# Mutating an antibody Fv against a Cro/Cl family transcriptional regulator

The target is a Cro/Cl family transcriptional regulator from Enterobacterales.

Target sequence: MASMTLKEYVDKHGQVRTGVALGVTQIAISKALHSGRTIHISVDDNGTVSAYEIKQFPAKKNARNPCHV

Starting Fv, with heavy (H:) and light (L:) chains each numbered sequentially: VH: EVQLVESGGGLVQPGGSLRLSCVASGLTVSDYAMSWVRQAPGKGLEWVSAIRAKTDTAYYSDSVKGRFTISRDSSMNTLYLQMDSLRVEDTAVYFCAREGFVVRKDDLIPIWYFEYWGQGTLVTVSS VL: QSVVTQPPSVSAAPGQKVTISCSGGSFDLGDFGVSWYQQLPGTAPKLLIYDFNKRASGIPDRFSGSKSGTSATLDITGLQTGDEADYYCGTGLDPLGTWVFGGGTKLTVL

All structures and effects on binding described here are computed predictions, not laboratory measurements.

## Step 1: H:Asp107Thr and H:Leu108Lys

When introduced into CDR-H3, H:Asp107Thr and H:Leu108Lys are predicted to impair binding. Neither this variant nor the starting Fv can be placed reliably on the target, so contacts cannot explain the difference. The starting Fv remains the parent.

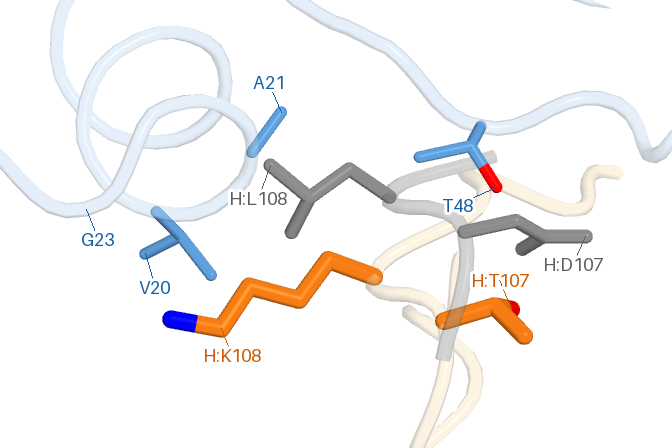
H:Asp107Thr and H:Leu108Lys near target Val20, Ala21, Gly23 and Thr48, with the old binder overlaid on the new pose (old side chains gray, new ones orange, target residues blue). In every panel, a dashed line is a polar contact in that particular model; a bond that most other predictions lack is treated as absent in the text.

## Step 2: H:Thr55Gly and H:Asp106Glu

The sequence containing H:Thr55Gly and H:Asp106Glu is predicted to bind more tightly. A defined pose emerges, in which H:Glu106 of CDR-H3 makes a backbone hydrogen bond to target Lys12, while H:Gly55 of CDR-H2 has no consistent contact. Either mutation could be helping the loops settle, and both pass into the new parent.

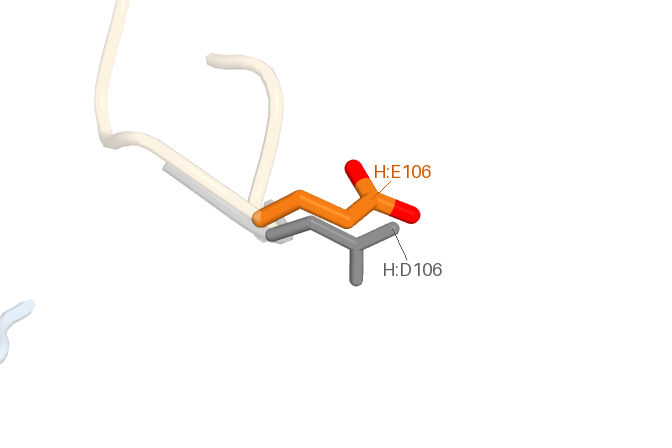
H:Asp106Glu, with no target residue near enough to be drawn.

## Step 3: H:Trp112Asn

For H:Trp112Asn, the direction of predicted binding is sharply downward. In the parent, this CDR-H3 tryptophan lies against target Asn46 and Gly47; with asparagine, the pose becomes uncertain. Glycine leaves backbone accessible to a broad ring, and a small amide probably cannot cover the same surface. Tryptophan stays.

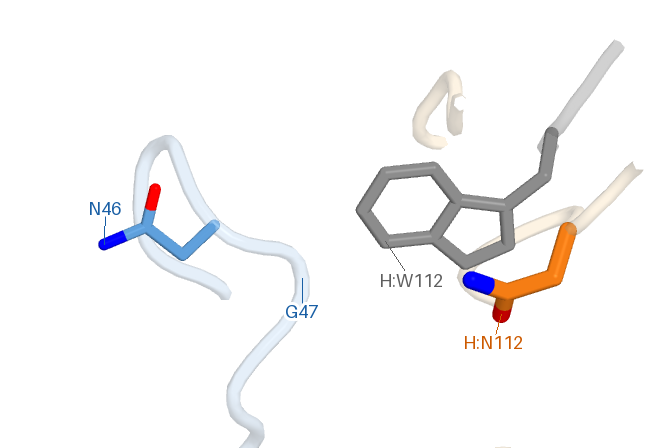
H:Trp112Asn beside target Asn46 and Gly47.

## Step 4: H:Arg52Tyr and H:Phe101Leu

Introduced together, H:Arg52Tyr and H:Phe101Leu are expected to impair binding severely. H:Arg52 in CDR-H2 only grazes target Asn46, whereas H:Phe101 in CDR-H3 rests on target Asp45 and Gly47. The variant has no dependable pose. Losing the phenylalanine ring is a plausible cause, but the bulky new tyrosine may also interfere. Neither is kept.

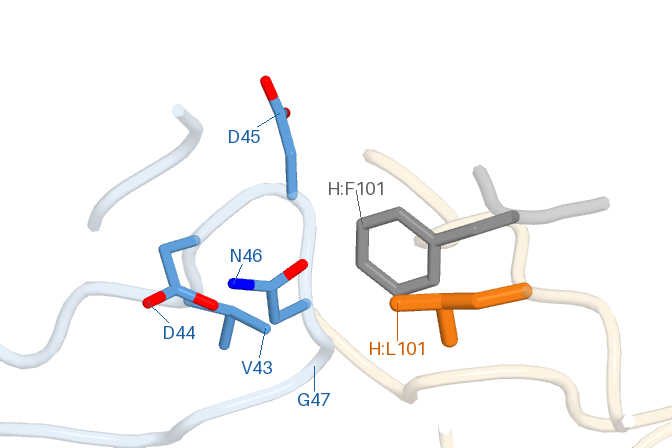
H:Phe101Leu beside the target stretch from Val43 to Gly47.

## Step 5: L:Phe32Thr

The sequence containing L:Phe32Thr is modelled as binding about as tightly as the parent. This CDR-L1 phenylalanine merely brushes target Arg17, and threonine makes no lasting contact, so there seems to be little to lose. The parent is unchanged.

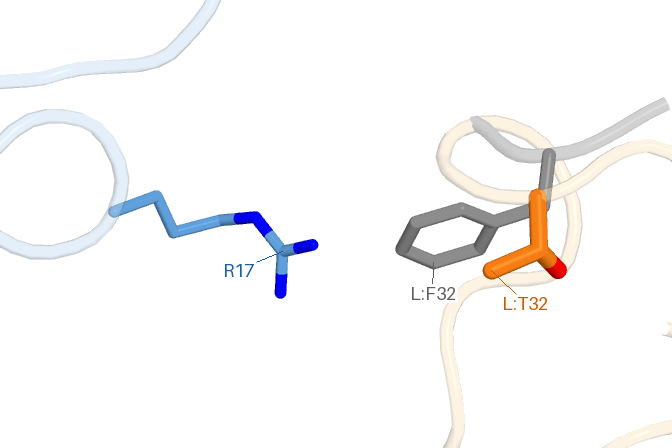
L:Phe32Thr near target Arg17.

## Step 6: H:Lys105Arg and H:Leu108Ala

With H:Lys105Arg and H:Leu108Ala, predicted binding falls steeply. H:Lys105 hardly reaches target Met4, but H:Leu108 nestles among target Ala2, Ser3, Met4, Tyr9, Ile41 and Val43. The variant loses its defined placement. Alanine probably underfills this largely hydrophobic patch, although the arginine's effect cannot be separated. Both mutations are dropped.

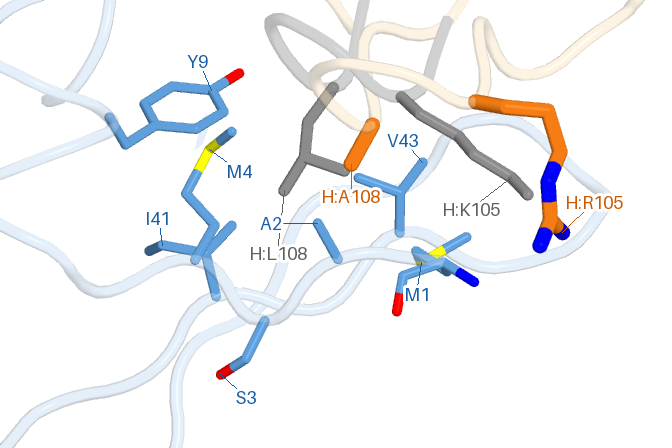
H:Leu108Ala and H:Lys105Arg with target Met1 to Met4, Tyr9, Ile41 and Val43.

## Step 7: L:Pro95Phe

When introduced into CDR-L3, L:Pro95Phe greatly improves predicted binding. Proline has no stable contact, while phenylalanine reaches target Arg17, Val20 and Ala21 on a helix and Val49 on a strand. The ring likely buries nonpolar surface that the parent leaves unused.

CDR-H3 adjusts too: H:Leu108 gains a backbone hydrogen bond to target Tyr9 and leaves target Val43, and H:Asp107 stops packing against target Lys12. This variant becomes the parent.

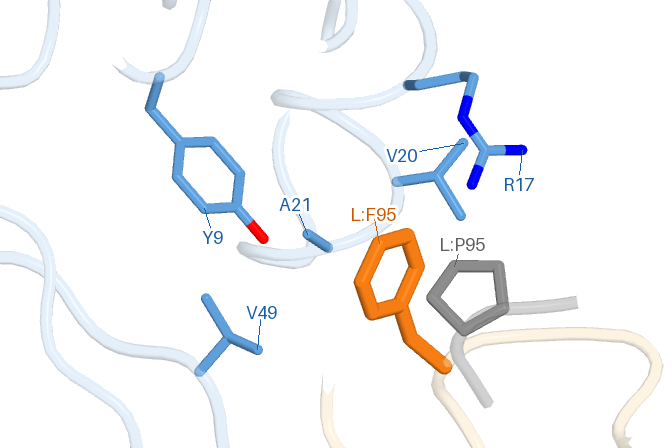
L:Pro95Phe among target Tyr9, Arg17, Val20, Ala21 and Val49.

## Step 8: H:Leu108Val

The sequence containing H:Leu108Val is computed to bind more tightly. Valine keeps the contacts with target Ala2, Ser3, Met4 and Tyr9, including the backbone hydrogen bond, and trades target Ile41 for Ser42.

Elsewhere, H:Phe101, H:Pro110 and L:Leu96 gain packing against target Asn46, Val43 and Val20, respectively. Backbone hydrogen bonds are lost from H:Ala53 and H:Lys54 to target Asn46, and from H:Glu106 to target Lys12. The shorter side chain may let the Fv seat more snugly, outweighing those losses. Valine is carried forward.

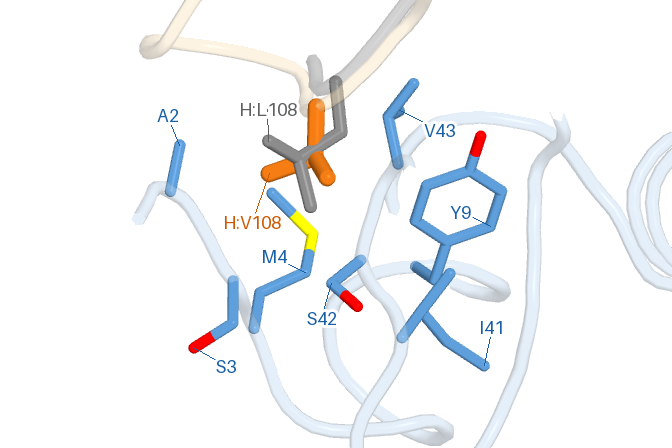
H:Leu108Val among target Ala2 to Met4, Tyr9 and Ile41 to Val43.

## Step 9: H:Asp107Gly

For H:Asp107Gly, modelled binding moves strongly downward. Glycine preserves the backbone hydrogen bond to target His13 but loses aspartate's packing against it. H:Ile109 now touches that histidine, and H:Pro110 comes away from target Gly47. Besides removing a side chain, glycine may make the loop too flexible. The parent keeps aspartate.

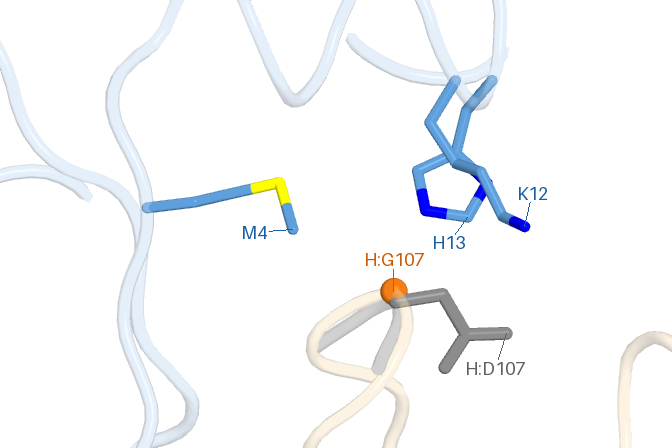
H:Asp107Gly near target Met4, Lys12 and His13.

## Step 10: H:Glu106Asp and H:Val108Leu

When introduced into the parent, the reversions H:Glu106Asp and H:Val108Leu are predicted to impair binding. Glutamate only skims target Met4 and Lys12, while aspartate forms a backbone hydrogen bond to the latter. Leucine swaps target Ser42 back for Ile41, and H:Ile109 meets target His13. These contacts do not explain the decline, though it agrees with the preference for valine in step 8. Neither reversion is kept.

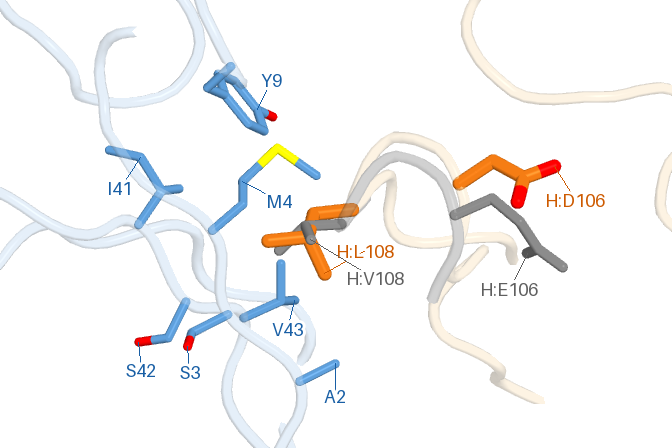
H:Val108Leu and H:Glu106Asp with target Ala2 to Met4, Tyr9 and Ile41 to Val43.

## Step 11: H:Asp107Tyr and L:Phe95Tyr

The sequence containing H:Asp107Tyr and L:Phe95Tyr is expected to bind more loosely. H:Tyr107 retains the contacts with target His13 and adds packing against target Lys12. L:Tyr95 still lies on target Arg17 and Ala21 and now touches and hydrogen-bonds to target His13, but gives up target Val49. The cost may come from a hydroxyl in a nonpolar site, or from removing a negative charge near a lysine. The parent stands.

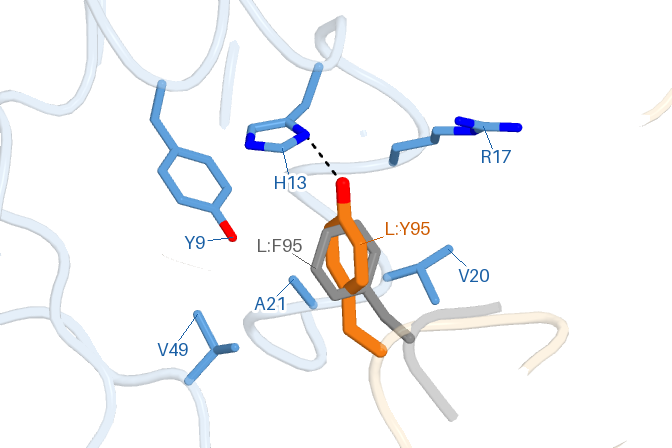
L:Phe95Tyr among target Tyr9, His13, Arg17, Val20, Ala21 and Val49.

## Step 12: L:Asp31Gln

With L:Asp31Gln, predicted binding stays roughly level. In CDR-L1, a salt bridge to target Arg17 gives way to a hydrogen bond and packing with the same residue, and H:Lys54 gains a salt bridge to target Asp44. The exchanges appear to balance, and aspartate is retained.

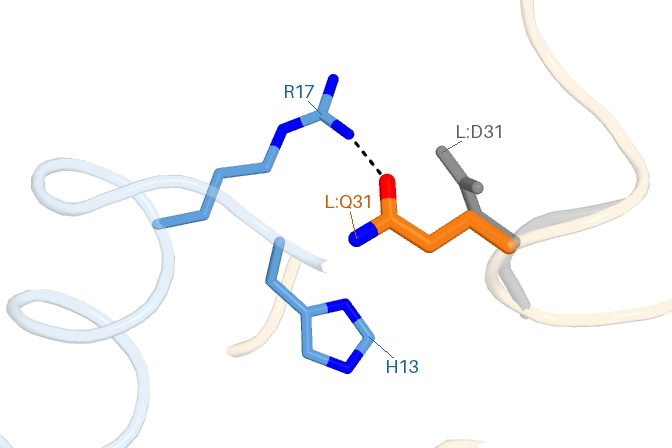
L:Asp31Gln near target His13 and Arg17.

## Step 13: L:Leu96Glu

When introduced into CDR-L3, L:Leu96Glu has essentially no effect on computed binding. Both residues lean on target Val20, so glutamate's methylene groups may stand in for leucine. The parent keeps leucine.

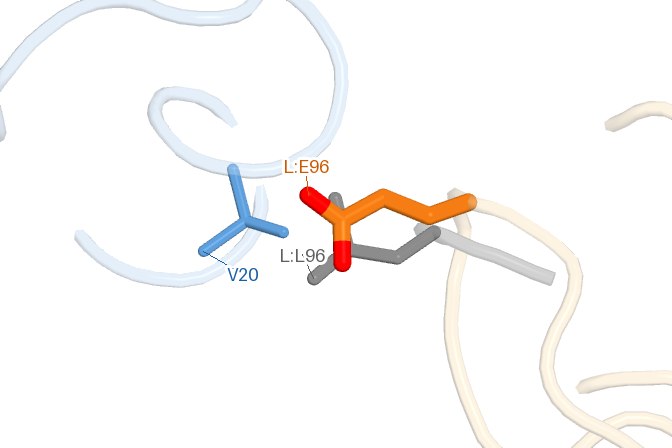
L:Leu96Glu beside target Val20.

## Step 14: H:Val103Ile and H:Val108Ala

The sequence containing H:Val103Ile and H:Val108Ala is predicted to bind far more loosely. H:Ile103 contacts target Val43 just as valine does. H:Ala108 keeps only packing against target Tyr9, losing the backbone hydrogen bond and the rest of its patch. Contacts around target Asn46 and Gly47 also reshuffle. As in step 6, alanine is the likelier cause, though it is never tested alone. Both mutations are discarded.

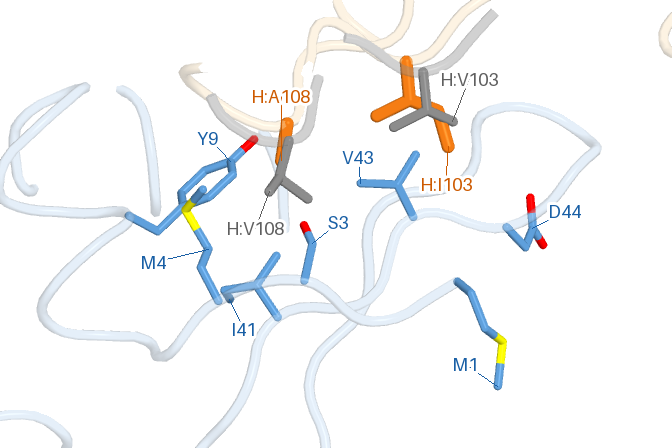
H:Val108Ala and H:Val103Ile with target Met1, Ser3, Met4, Tyr9, Ile41, Val43 and Asp44.

## Step 15: H:Val108Thr and L:Phe95Leu

For H:Val108Thr with L:Phe95Leu, the expected direction of binding is steeply downward. Threonine puts a hydroxyl where valine meets target Met4 and Tyr9, and leucine removes the ring spanning target Arg17, Ala21 and Val49. No reliable pose remains, and either mutation could be responsible. The parent is retained.

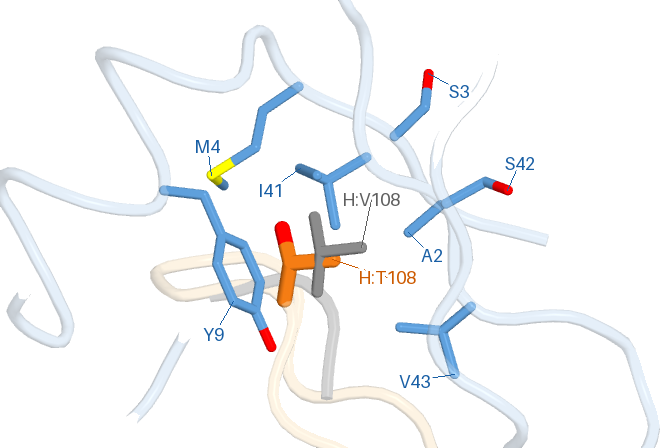
H:Val108Thr among target Ala2 to Met4, Tyr9 and Ile41 to Val43.

## The resulting design

The best design carries H:Thr55Gly, H:Asp106Glu, H:Leu108Val and L:Pro95Phe. It is predicted to bind far better than the starting Fv, with a confidently modelled interface.

Final sequence: VH: EVQLVESGGGLVQPGGSLRLSCVASGLTVSDYAMSWVRQAPGKGLEWVSAIRAKGDTAYYSDSVKGRFTISRDSSMNTLYLQMDSLRVEDTAVYFCAREGFVVRKEDVIPIWYFEYWGQGTLVTVSS VL: QSVVTQPPSVSAAPGQKVTISCSGGSFDLGDFGVSWYQQLPGTAPKLLIYDFNKRASGIPDRFSGSKSGTSATLDITGLQTGDEADYYCGTGLDFLGTWVFGGGTKLTVL

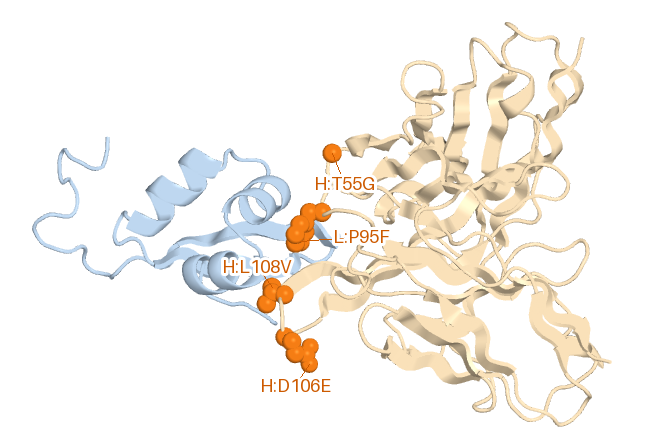
The final complex, with the target pale blue, the binder pale orange and side chains that differ from the start as orange spheres.

## What this target wants from a binder

The predictions favor hydrophobic anchors of the proper shape. At H:108, compact valine suits the patch around target Met4 and Tyr9 better than leucine. At L:95, phenylalanine links the target's Arg17 and Ala21 to its Val49.

They also favor rings over the target loop from Asp45 to Gly47, supplied by H:Trp112 and probably H:Phe101, with H:Val103 and H:Pro110 against nearby target Val43. Aspartate at H:107, against target His13, fares best of the residues tried there. L:31, L:32 and L:96 are more forgiving.

The clearest things to avoid are asparagine at H:112 and glycine at H:107. Alanine, threonine or lysine at H:108 and tyrosine or leucine at L:95 also look unfavorable, though only from paired mutations. Overall, close nonpolar fit appears to do more for predicted binding than added hydrogen bonds.